How a nanobody's side chains meet a tetratricopeptide repeat protein

The target is a tetratricopeptide repeat protein from the Stenotrophomonas maltophilia group, and the sequence may be one domain of it: MCRSVVPLFFDACGEDDAHAEADSFATLRQATDKGYIPAIYAVGLCLLTGDRVEQDVMRAAACFERASEAGYPSAMFEFGLALFHGKGVARDVPRAVDLIRASAQGGNEYAREFLLAYSLDVGT

The starting binder, a nanobody numbered straight along its chain: QVQLQESGGGLVQAGGSLRLSCAASGNTRFIYFSGWYRQAPGKEREFVAGITRGGTNYADSVKGRFTISRDNAKNTVYLQMNSLKPEDTAVYYCAALSFLDYNLYWGQGTQVTVSS

In silico complex, binder last:
């Protein structure tokens, strides 16, 4: 996933050092400017799972937030999960439920199943 | 709460094949990511392969030789390892991510040893 979506955007999906901080910021800005929203989501997944990068739930949540702001349903779900459980970001259940509902309305079946498991209305 | 149990490891000659299995139990219906990782002696654990509804992903070092797959009826994820090399020697761990509690769960590992 991260390799197939962002081969040149995030070498090893989110690695950083003192000089790479400026490069990582420029890379993140370039992804936004070029409309790489699915790529930003994929980098978030790499960070969440430790896929060829050291796991970093805070940076994963930041990637999901950015892609979620663009309306990407899978990212809305992931960011919603992070908010609901307080993983990598401060817990915010009302915001989490709103995002997960929006994700389910956007066709994300996992978001729908989450809402059912917690007895929350999927809405329309 | 998800429990993962790996099996299928062992000793194999270079060029050989092994198939690892990862059986999941507990609240398995909420798993939306499964993966294989490995840790060689003295090295950090590294990603090998992952699977979601959206597809599969592989580390460059195993691409074309390893295949991840899932049998949803058995709640089991497999890693088919072909053309094995001595550098594939490691303890292999499966992992699963559940959206119910947003936890990454780990198995206890299975040893794979590839001899020259």
């Amino acid at each position: 996933m991260c390799r197939s979506v962002v081969p040149l955007f995030f070498d090893a999906c989110g690695e950083d050092d003192a000089h790479a901080e400026a490069d990582s910021f420029a890379t993140l800005r370039q992804a936004t400017d070029k409309g790489y929203i699915p790529a930003i989501y994929a980098v978030g997944l790499c960070l969440l799972t430790g896929d060829r990068v050291e796991q970093d739930v805070m940076r994963a949540a930041a990637c999901f937030e950015r892609a979620s702001e663009a309306g990407y349903p899978s990212a809305m779900f992931e960011f919603g999960l992070a908010l609901f459980h307080g993983k990598g970001v401060a817990r915010d259940v009302p915001r989490a439920v709103d995002l997960i509902r929006a994700s389910a309305q956007g066709g994300n079946e996992y978001a729908r199943e989450f809402l059912l498991a917690y007895s929350l209305d999927v809405g329309t | 709460q998800v429990q993962l149990q790996e099996s299928g490891g062992g000793l194999v000659q270079a060029g050989g094949s092994l198939r690892l299995s990862c059986a999941a139990s507990g609240n398995t219906r909420f798993i939306y990511f499964s993966g294989w990782y490995r840790q060689a002696p003295g090295k950090e654990r590294e990603f090998v392969a992952g699977i979601t509804r959206g597809g599969t992903n592989y580390a460059d070092s195993v691409k074309g030789r390893f295949t991840i797959s899932r049998d949803n009826a058995k709640n089991t994820v497999y890693l088919q390892m072909n053309s094995l090399k001595p550098e594939d020697t490691a303890v292999y761990y499966c992992a699963a991510l559940s959206f119910l509690d947003y936890n990454l769960y780990w198995g206890q590992g299975t040893q794979v040893t590839v001899s020259s």

The structures and the verdicts on binding that follow all come from computer prediction; nothing here has been measured.

Take three edits at once: F30->W in CDR1, with F99->V and L104->F in CDR3. In the starting binder, our first current lead, F30 packs on the target's A117, F99 lies against the target's F77, L81, Y110, E113 and F114, and L104 only grazes its L48, T49 and Q55. Can this variant out-bind the current lead? No, it is predicted to fall far short, and the lead stands. The model gives it no trustworthy placement, so there are no new contacts to read. Valine is smaller than phenylalanine and has no ring, which may cost packing at 99, but the three edits can't be separated.

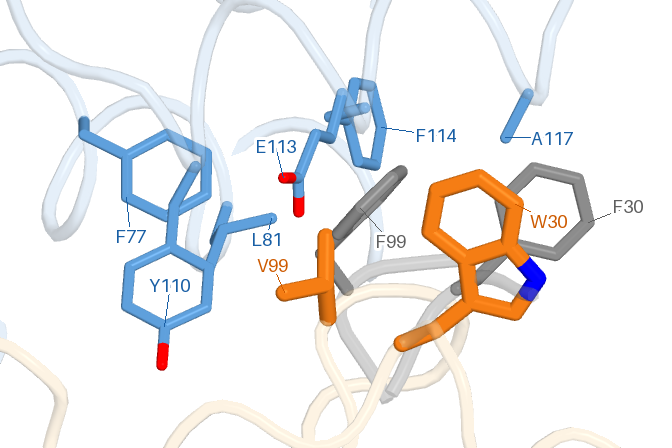
F30->W and F99->V near the target's F77, L81, Y110, E113, F114 and A117, with old side chains gray, new ones orange and target residues blue. Dashes in these pictures mark polar contacts in a single prediction; the description keeps to bonds found in a majority of the models.

Now change F30 alone. What happens to binding of the target when the binder carries F30->I, replacing the ring that rests on the target's A117? Binding probably deteriorates, so F30 stays. I30 holds no steady contact with the target, and Y37 in the framework stops packing on the target's T49. There are gains, including a salt bridge from R29 to the target's E113, but they don't appear to compensate. Isoleucine is the smaller side chain, and may simply not fill the space against A117.

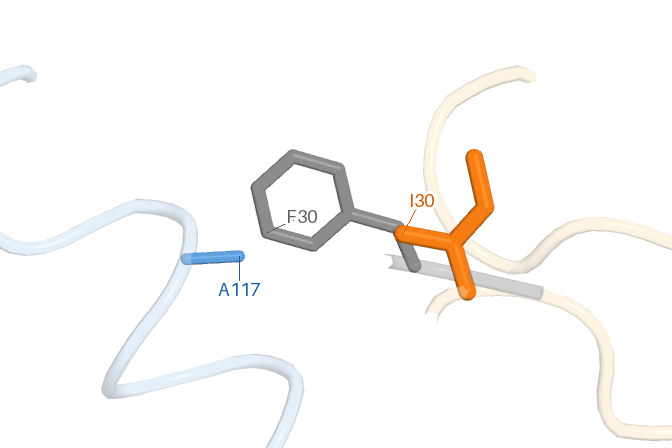
F30->I beside the target's A117.

Next, two neighbors in CDR1: R29->N and Y32->I. R29 barely meets the target's E113, while Y32 hydrogen-bonds to the target's E78 and packs on E78, L81 and Y110. Does the pair help or hurt? It hurts, and by a wide margin in the prediction; the lead is unchanged. N29 touches E113 as faintly as R29 did. I32 keeps only the packing on Y110, and Y37 again loses T49. Isoleucine can't form a side-chain hydrogen bond, a likely part of the cost.

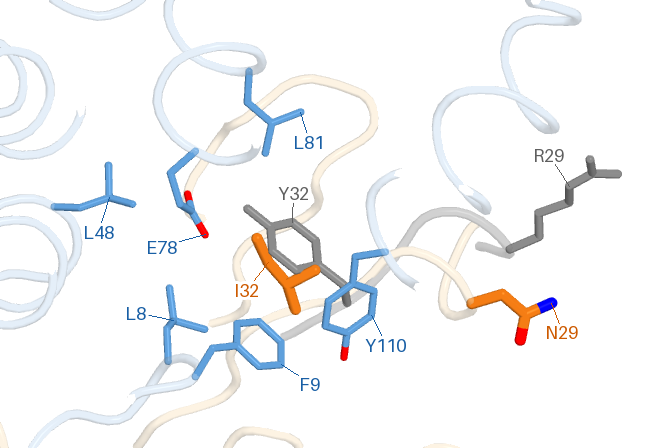
Y32->I and R29->N near the target's L8, F9, L48, E78, L81 and Y110.

Can the N57->W, Y102->V variant do better than the current lead? In CDR2, N57 hydrogen-bonds to the target's D51. In CDR3, Y102 packs on the target's L48, L81, A82, H85 and K87 and hydrogen-bonds to E78, while its backbone bonds to K87. No, the variant is predicted to fall short, and neither edit is kept. W57 makes only glancing contact with the target's M1, S4 and D51, and V102 packs on just H85 and K87. Valine is small and has no polar group, so it probably can't replace what tyrosine does there, though W57 may share the blame.

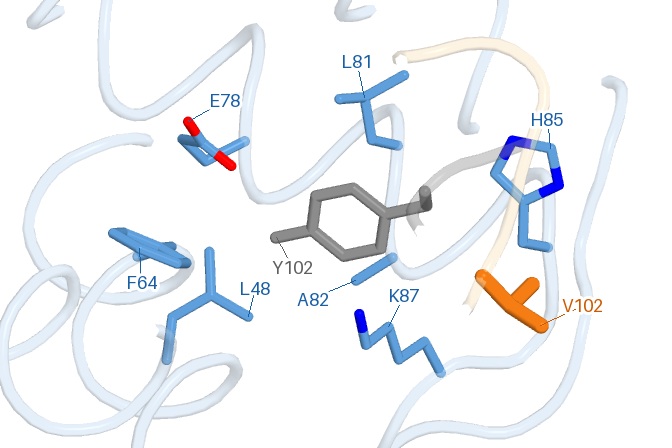
Y102->V near the target's L48, F64, E78, L81, A82, H85 and K87.

Suppose position 32 gets a charge instead. What happens to binding when the binder carries Y32->K together with F99->I? In the current lead, Y32 bonds to the target's E78 and packs on E78, L81 and Y110, and F99 packs on F77, L81, Y110, E113 and F114. Binding probably deteriorates, and the lead holds. K32 does form a salt bridge with E78, but it packs only on Y110; I99 loses E113 and F114, and the whole pose shifts. A good charge pair is perhaps not enough when aromatic packing is given up at both positions.

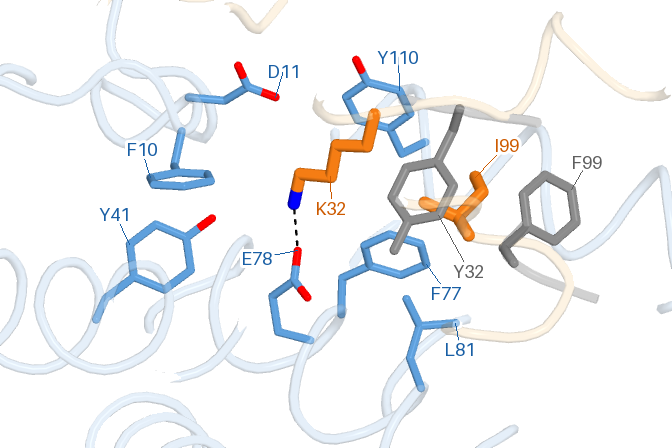
F99->I and Y32->K near the target's F10, D11, Y41, F77, E78, L81 and Y110.

Y32->I returns, this time with F33->S, also in CDR1. Y32 has the E78 bond and the packing just described, and F33 packs on the target's T49. Does this help or hurt? It is expected to hurt badly, so both aromatics remain. The model can't place this binder reliably, and its contacts can't be compared. Both replacements are smaller and lack a ring, so lost packing is a reasonable guess, with no way to divide the damage.

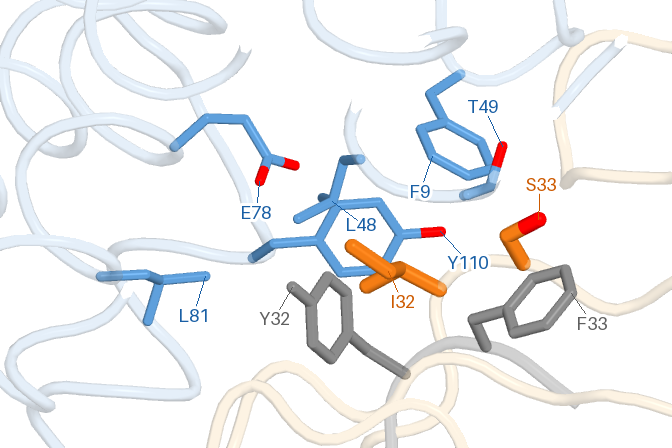
Y32->I and F33->S near the target's F9, L48, T49, E78, L81 and Y110.

Can a design with N57->Y and D101->I out-bind the current lead? N57 makes its hydrogen bond to the target's D51, and D101 in CDR3 just grazes the target's H85 and K87. No; the computed result is far worse, and the lead carries on. Y57 merely brushes the target's M1, and I101 merely brushes H85. The pose shifts, and F33 and Y37 lose T49 while L97 loses L48. Tyrosine is much bulkier than asparagine, which may help push the binder out of place, but D101->I could be doing it too.

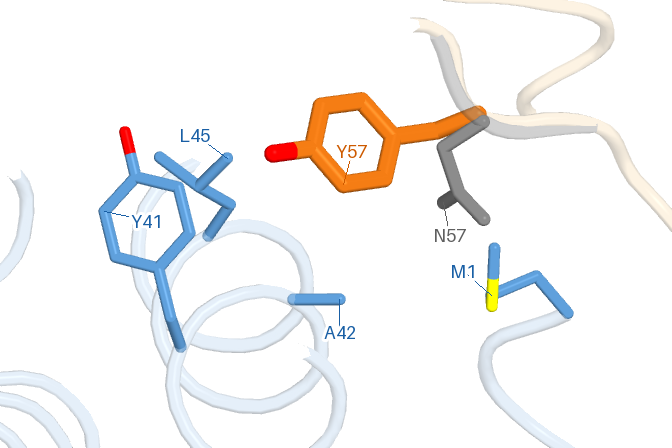
N57->Y near the target's M1, Y41, A42 and L45, with the old binder laid onto the new pose.

Here is a cleaner test of position 32. What happens to binding when the binder carries Y32->V and nothing else, giving up the tyrosine that bonds to the target's E78 and packs on E78, L81 and Y110? Binding probably deteriorates, and severely; Y32 stays. No dependable pose comes out, so the new contacts are unknown. But with a single edit, the predicted loss belongs to this position. Valine has neither the ring nor the hydroxyl.

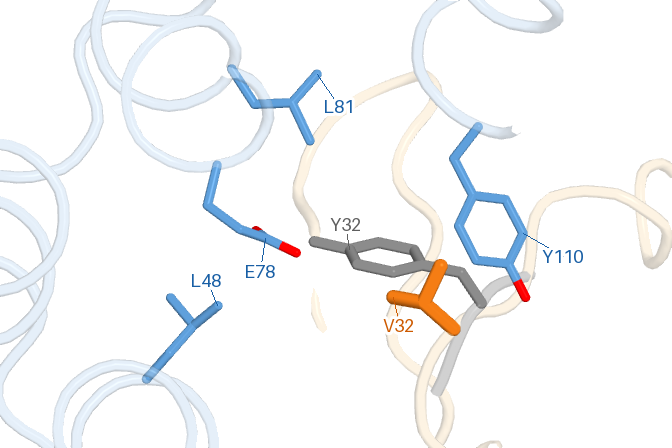
Y32->V near the target's L48, E78, L81 and Y110.

Two arginines come next: G54->R in CDR2 and L97->R in CDR3. G54 has no steady contact with the target, and L97 packs on the target's L48. Do they help or hurt? They help, according to the prediction, and this design becomes the current lead. R97 forms a salt bridge with the target's E78, while R54 only skims G107. The pose shifts: framework residue E44 now packs on the target's R52, and R45 hydrogen-bonds to it backbone to backbone, though F33 and F47 lose contacts. Opposite charges meeting at 97 and E78 are a plausible reason, but R54 came along and can't be ruled out.

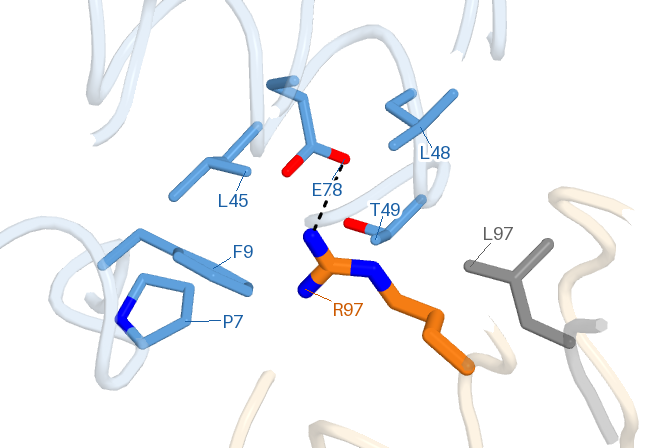
L97->R near the target's P7, F9, L45, L48, T49 and E78.

Can L100->E, a single edit in CDR3, improve on that new lead? L100 packs on the target's Y118, and its backbone hydrogen-bonds to H85 and Y118. Yes, it is predicted to, and E100 is carried forward. Yet E100 keeps only the backbone bond to H85. Elsewhere the pose shifts: F33 and T52 now pack on the target's F9 and F47 on its P7, while Y32 loses its hydrogen bond to E78. Nothing glutamate itself touches explains the gain; perhaps the new contacts elsewhere do.

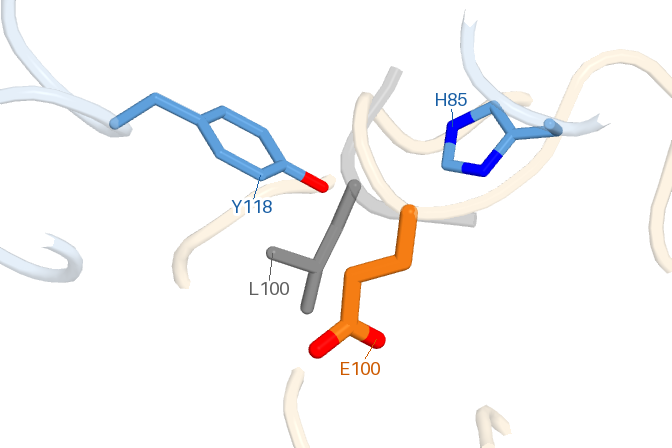
L100->E near the target's H85 and Y118.

Now three edits together: F30->M, Y32->W and F99->Y. In the current lead F30 packs on the target's A117, Y32 on F77 and Y110, and F99 on F77, Y110, E113 and F114, with backbone bonds to H85 and Y118. What happens to binding? It probably improves, and all three edits enter the lead. M30 reaches Y118 as well as A117, and W32 keeps the contacts of Y32. Y99 keeps everything F99 had and adds side-chain hydrogen bonds to E113 and to the backbone of Y110. Tyrosine's hydroxyl, which phenylalanine lacks, makes those bonds possible, but the credit belongs to the trio.

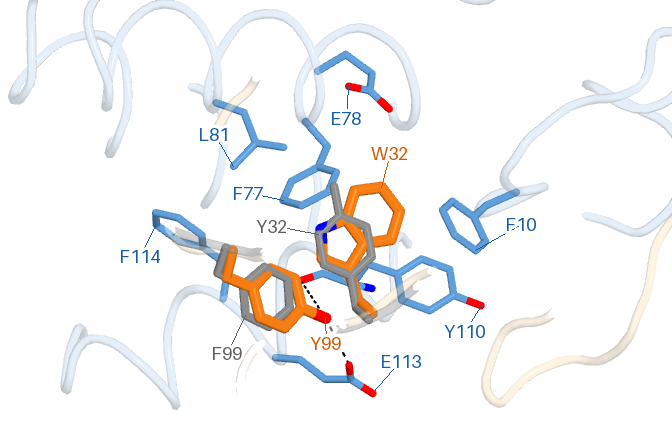
F99->Y and Y32->W near the target's F10, F77, E78, L81, Y110, E113 and F114.

Does F33->D with T52->F and E100->Q help or hurt? F33 packs on the target's F9. T52, in CDR2, packs on F10 and Y110 and hydrogen-bonds to Y110. E100 offers its backbone bond to H85. The set hurts, by prediction, and the lead is kept. D33 gains a hydrogen bond to Y110, but F52 hardly meets F10 and Y110, and Q100 bonds just as E100 did. The pose shifts, and W32 leaves F77. Phenylalanine can't supply threonine's side-chain hydrogen bond, which may be part of the loss.

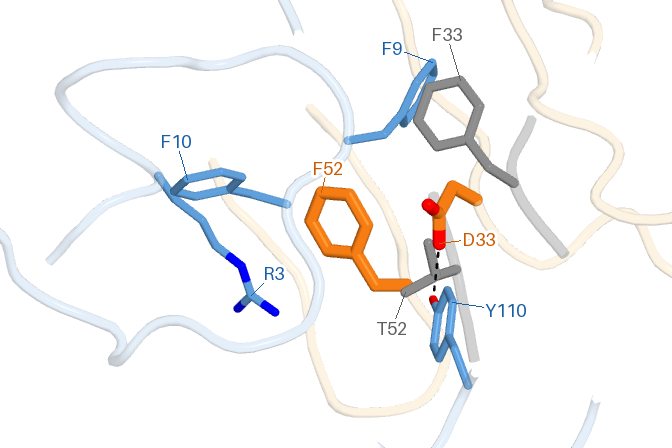
T52->F and F33->D near the target's R3, F9, F10 and Y110.

Can the N57->P, Y99->W, D101->T variant out-bind the current lead? N57 now hydrogen-bonds to the backbone of the target's L8. Y99 has the packing and bonds already described, and D101 forms a salt bridge with K87 and a backbone bond to H85. No, it is expected to fall far behind, and none of the three is adopted. P57 packs on F9 without the old bond. W99 keeps its packing, even adding A117, but loses the side-chain bonds to E113 and the Y110 backbone. T101 barely reaches H85. Lost polar links, more than lost packing, look like the problem.

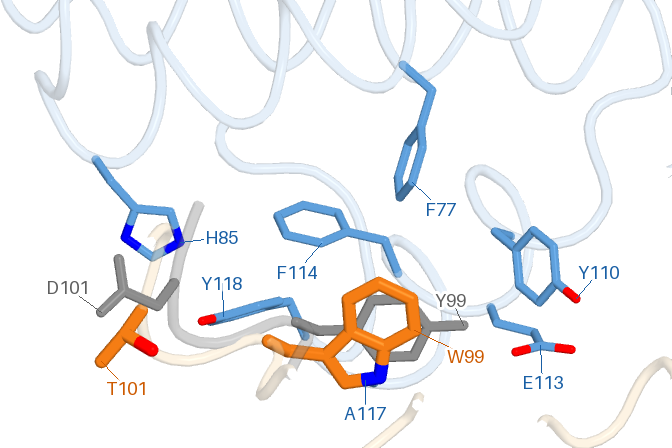
Y99->W and D101->T near the target's F77, H85, Y110, E113, F114, A117 and Y118.

What if both CDR3 tyrosines go, Y99->N and Y102->G? Y99 holds F77, Y110, E113 and F114, and Y102 packs on the target's L48, V57, F64, L81, A82 and K87 while hydrogen-bonding to the backbones of V57 and A61. Binding probably deteriorates sharply, and the lead keeps both. The model finds no believable placement. Two rings vanish at once, so a large loss of packing is likely, but the shares are unknown.

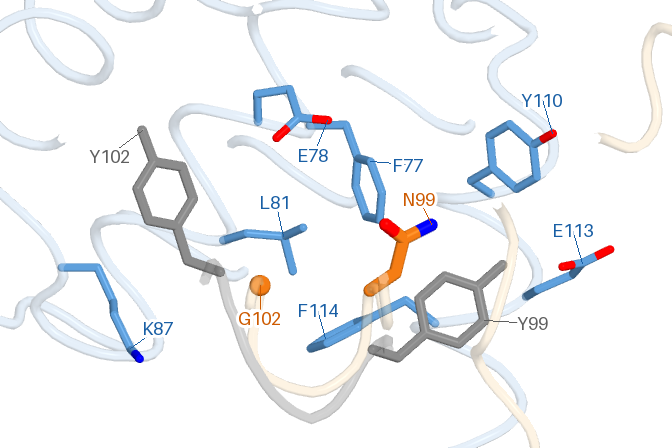
Y99->N and Y102->G near the target's F77, E78, L81, K87, Y110, E113 and F114.

Now run some earlier changes backward: W32->Y, R54->G and R97->L. W32 packs on the target's F77 and Y110, R54 on Y110, and R97 pairs with E78. Does going back help or hurt? It hurts a great deal in the prediction, so the lead stands. Y32 recovers its hydrogen bond to E78 and packs on L81 too, L97 returns to L48, and G54 touches nothing steadily. The pose shifts, and M30 loses A117. Losing R97's charge pair may matter, though the three reversals are entangled.

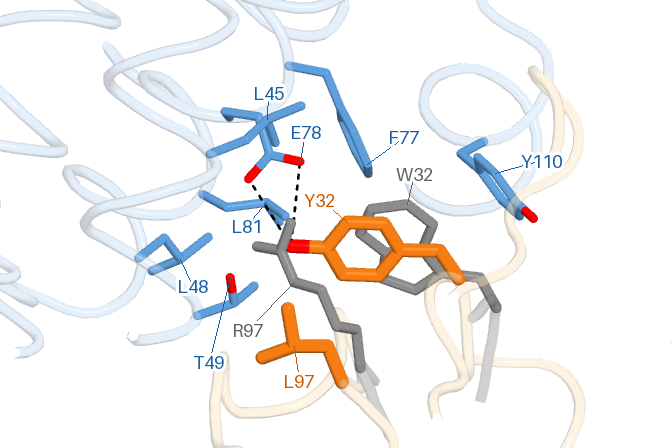
W32->Y and R97->L near the target's L45, L48, T49, F77, E78, L81 and Y110.

Can Y102->D, on its own, beat the current lead, where Y102 packs among L48, V57, F64, L81, A82 and K87 of the target and bonds to two backbones? No, it is predicted to fall far short, and Y102 remains. There is no reliable pose to inspect. Still, the edit stands alone, and a small, negatively charged side chain is a poor replacement for a ring among mostly oily neighbors.

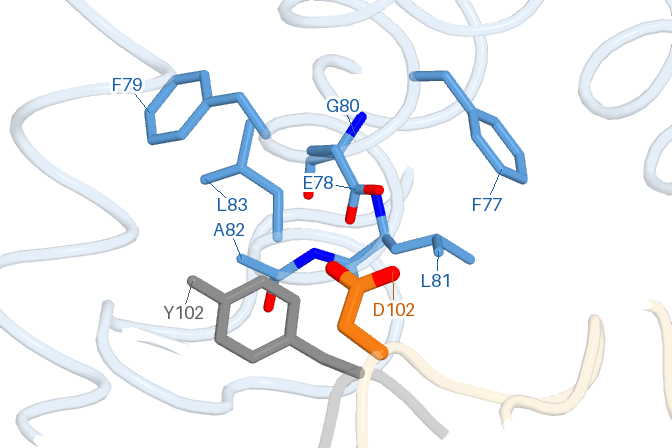
Y102->D near the target's F77, E78, F79, G80, L81, A82 and L83, with the variant laid onto the earlier design's pose.

What happens to binding when the binder carries F33->I, T52->V and E100->R? F33 packs on the target's F9, T52 packs on F10 and Y110 and bonds to Y110, and E100 has its backbone bond to H85. Binding probably deteriorates by a large margin, and the lead is untouched. I33 has no steady contact, V52 only skims V6, F9 and F10, and R100 gains a backbone bond to Y118. The pose shifts, with W32 off F77. Valine, like phenylalanine before it, can't make threonine's hydrogen bond, one possible reason among three edits.

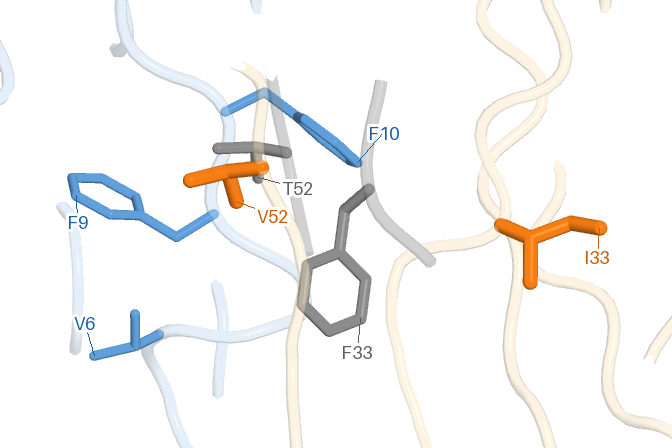
T52->V and F33->I near the target's V6, F9 and F10, with the old binder laid onto the new pose.

Would a polar but uncharged side chain suit position 102? Y102->Q is the only edit, and the tyrosine it replaces has the same packing and backbone bonds as before. Does it help or hurt? It hurts, the prediction says, and the lead keeps its tyrosine. Q102 still packs on L48, L81, A82 and K87, and hydrogen-bonds to E78 and its backbone. It loses V57, F64 and A61, and L104 loses L48. Without a ring, glutamine probably fills this part of the target less well.

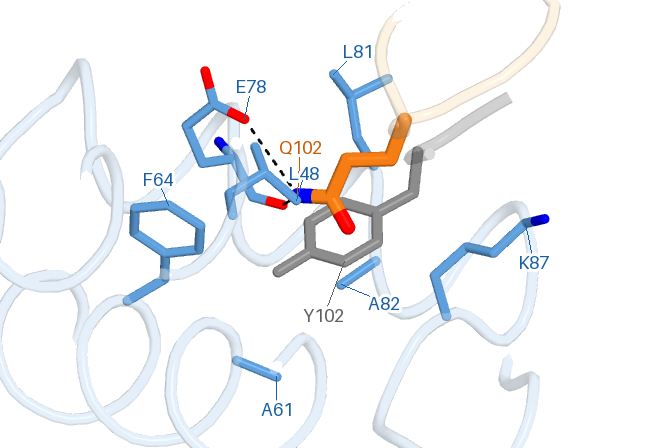
Y102->Q near the target's L48, A61, F64, E78, L81, A82 and K87.

Finally, can E100->Y with N103->W out-bind the current lead? E100 has only its backbone bond to H85, and N103, also in CDR3, barely meets the target's V57 and K87. No, it is predicted to be far worse. This is surprising, because contact is added: Y100 keeps the bond and packs on F114, A117 and Y118, and W103 packs on H85 and K87. But D101 loses its salt bridge with K87, Y99 its backbone bond to Y118, and M30 its packing on Y118. The bulk of two new rings may disturb neighbors that were already well placed.

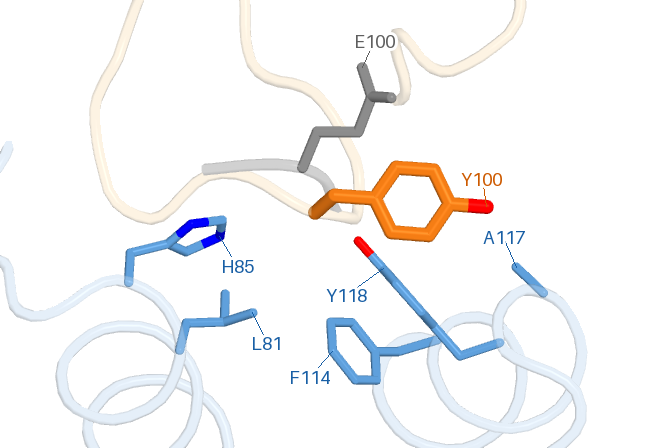
E100->Y near the target's L81, H85, F114, A117 and Y118.

So the overall best is the lead that carries G54->R, L97->R, L100->E, F30->M, Y32->W and F99->Y, predicted to bind far better than the starting nanobody: QVQLQESGGGLVQAGGSLRLSCAASGNTRMIWFSGWYRQAPGKEREFVAGITRRGTNYADSVKGRFTISRDNAKNTVYLQMNSLKPEDTAVYYCAARSYEDYNLYWGQGTQVTVSS

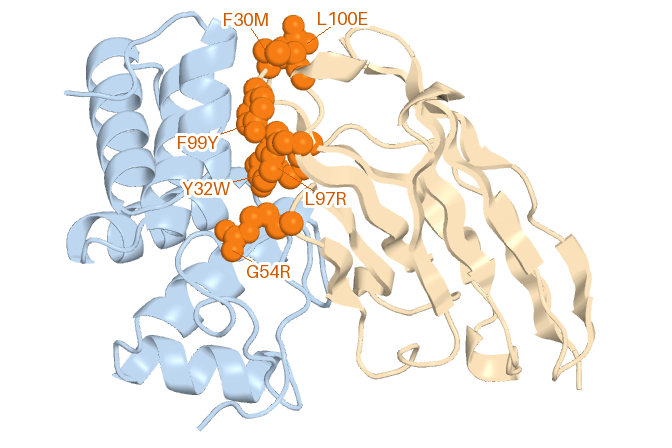
The whole final complex, target pale blue and binder pale orange, with the side chains that differ from the start as orange spheres.

What does this target want from a binder, as far as the predictions go? Above all, they favor an aromatic side chain at 102, set among the target's L48, V57, F64, L81 and A82. Aspartate and glutamine each lose there when tried alone, and valine and glycine lose in company. Position 32 also favors a ring, against F77 and Y110: valine alone is costly, and tryptophan sits in the best design. At 99, tyrosine looks best, combining packing on F77, Y110 and F114 with hydrogen bonds to E113 and the Y110 backbone, though every edit there came with others.

At 30, methionine reaches A117 and Y118, while isoleucine alone loses contact. Arginine at 97 suits the negative charge of E78, and aspartate at 101 suits the positive charge of K87, but neither was isolated. Glutamate at 100 is favored over leucine for reasons its own contacts don't show, and no replacement for it has helped. In CDR2, threonine at 52 and asparagine at 57 are best left alone, as their small polar side chains bond to the target and every substitute came in a losing set. The same caution covers F33. Avoid small or ringless side chains at 32, 99 and 102, and don't assume that more bulk, or more contact, means better predicted binding.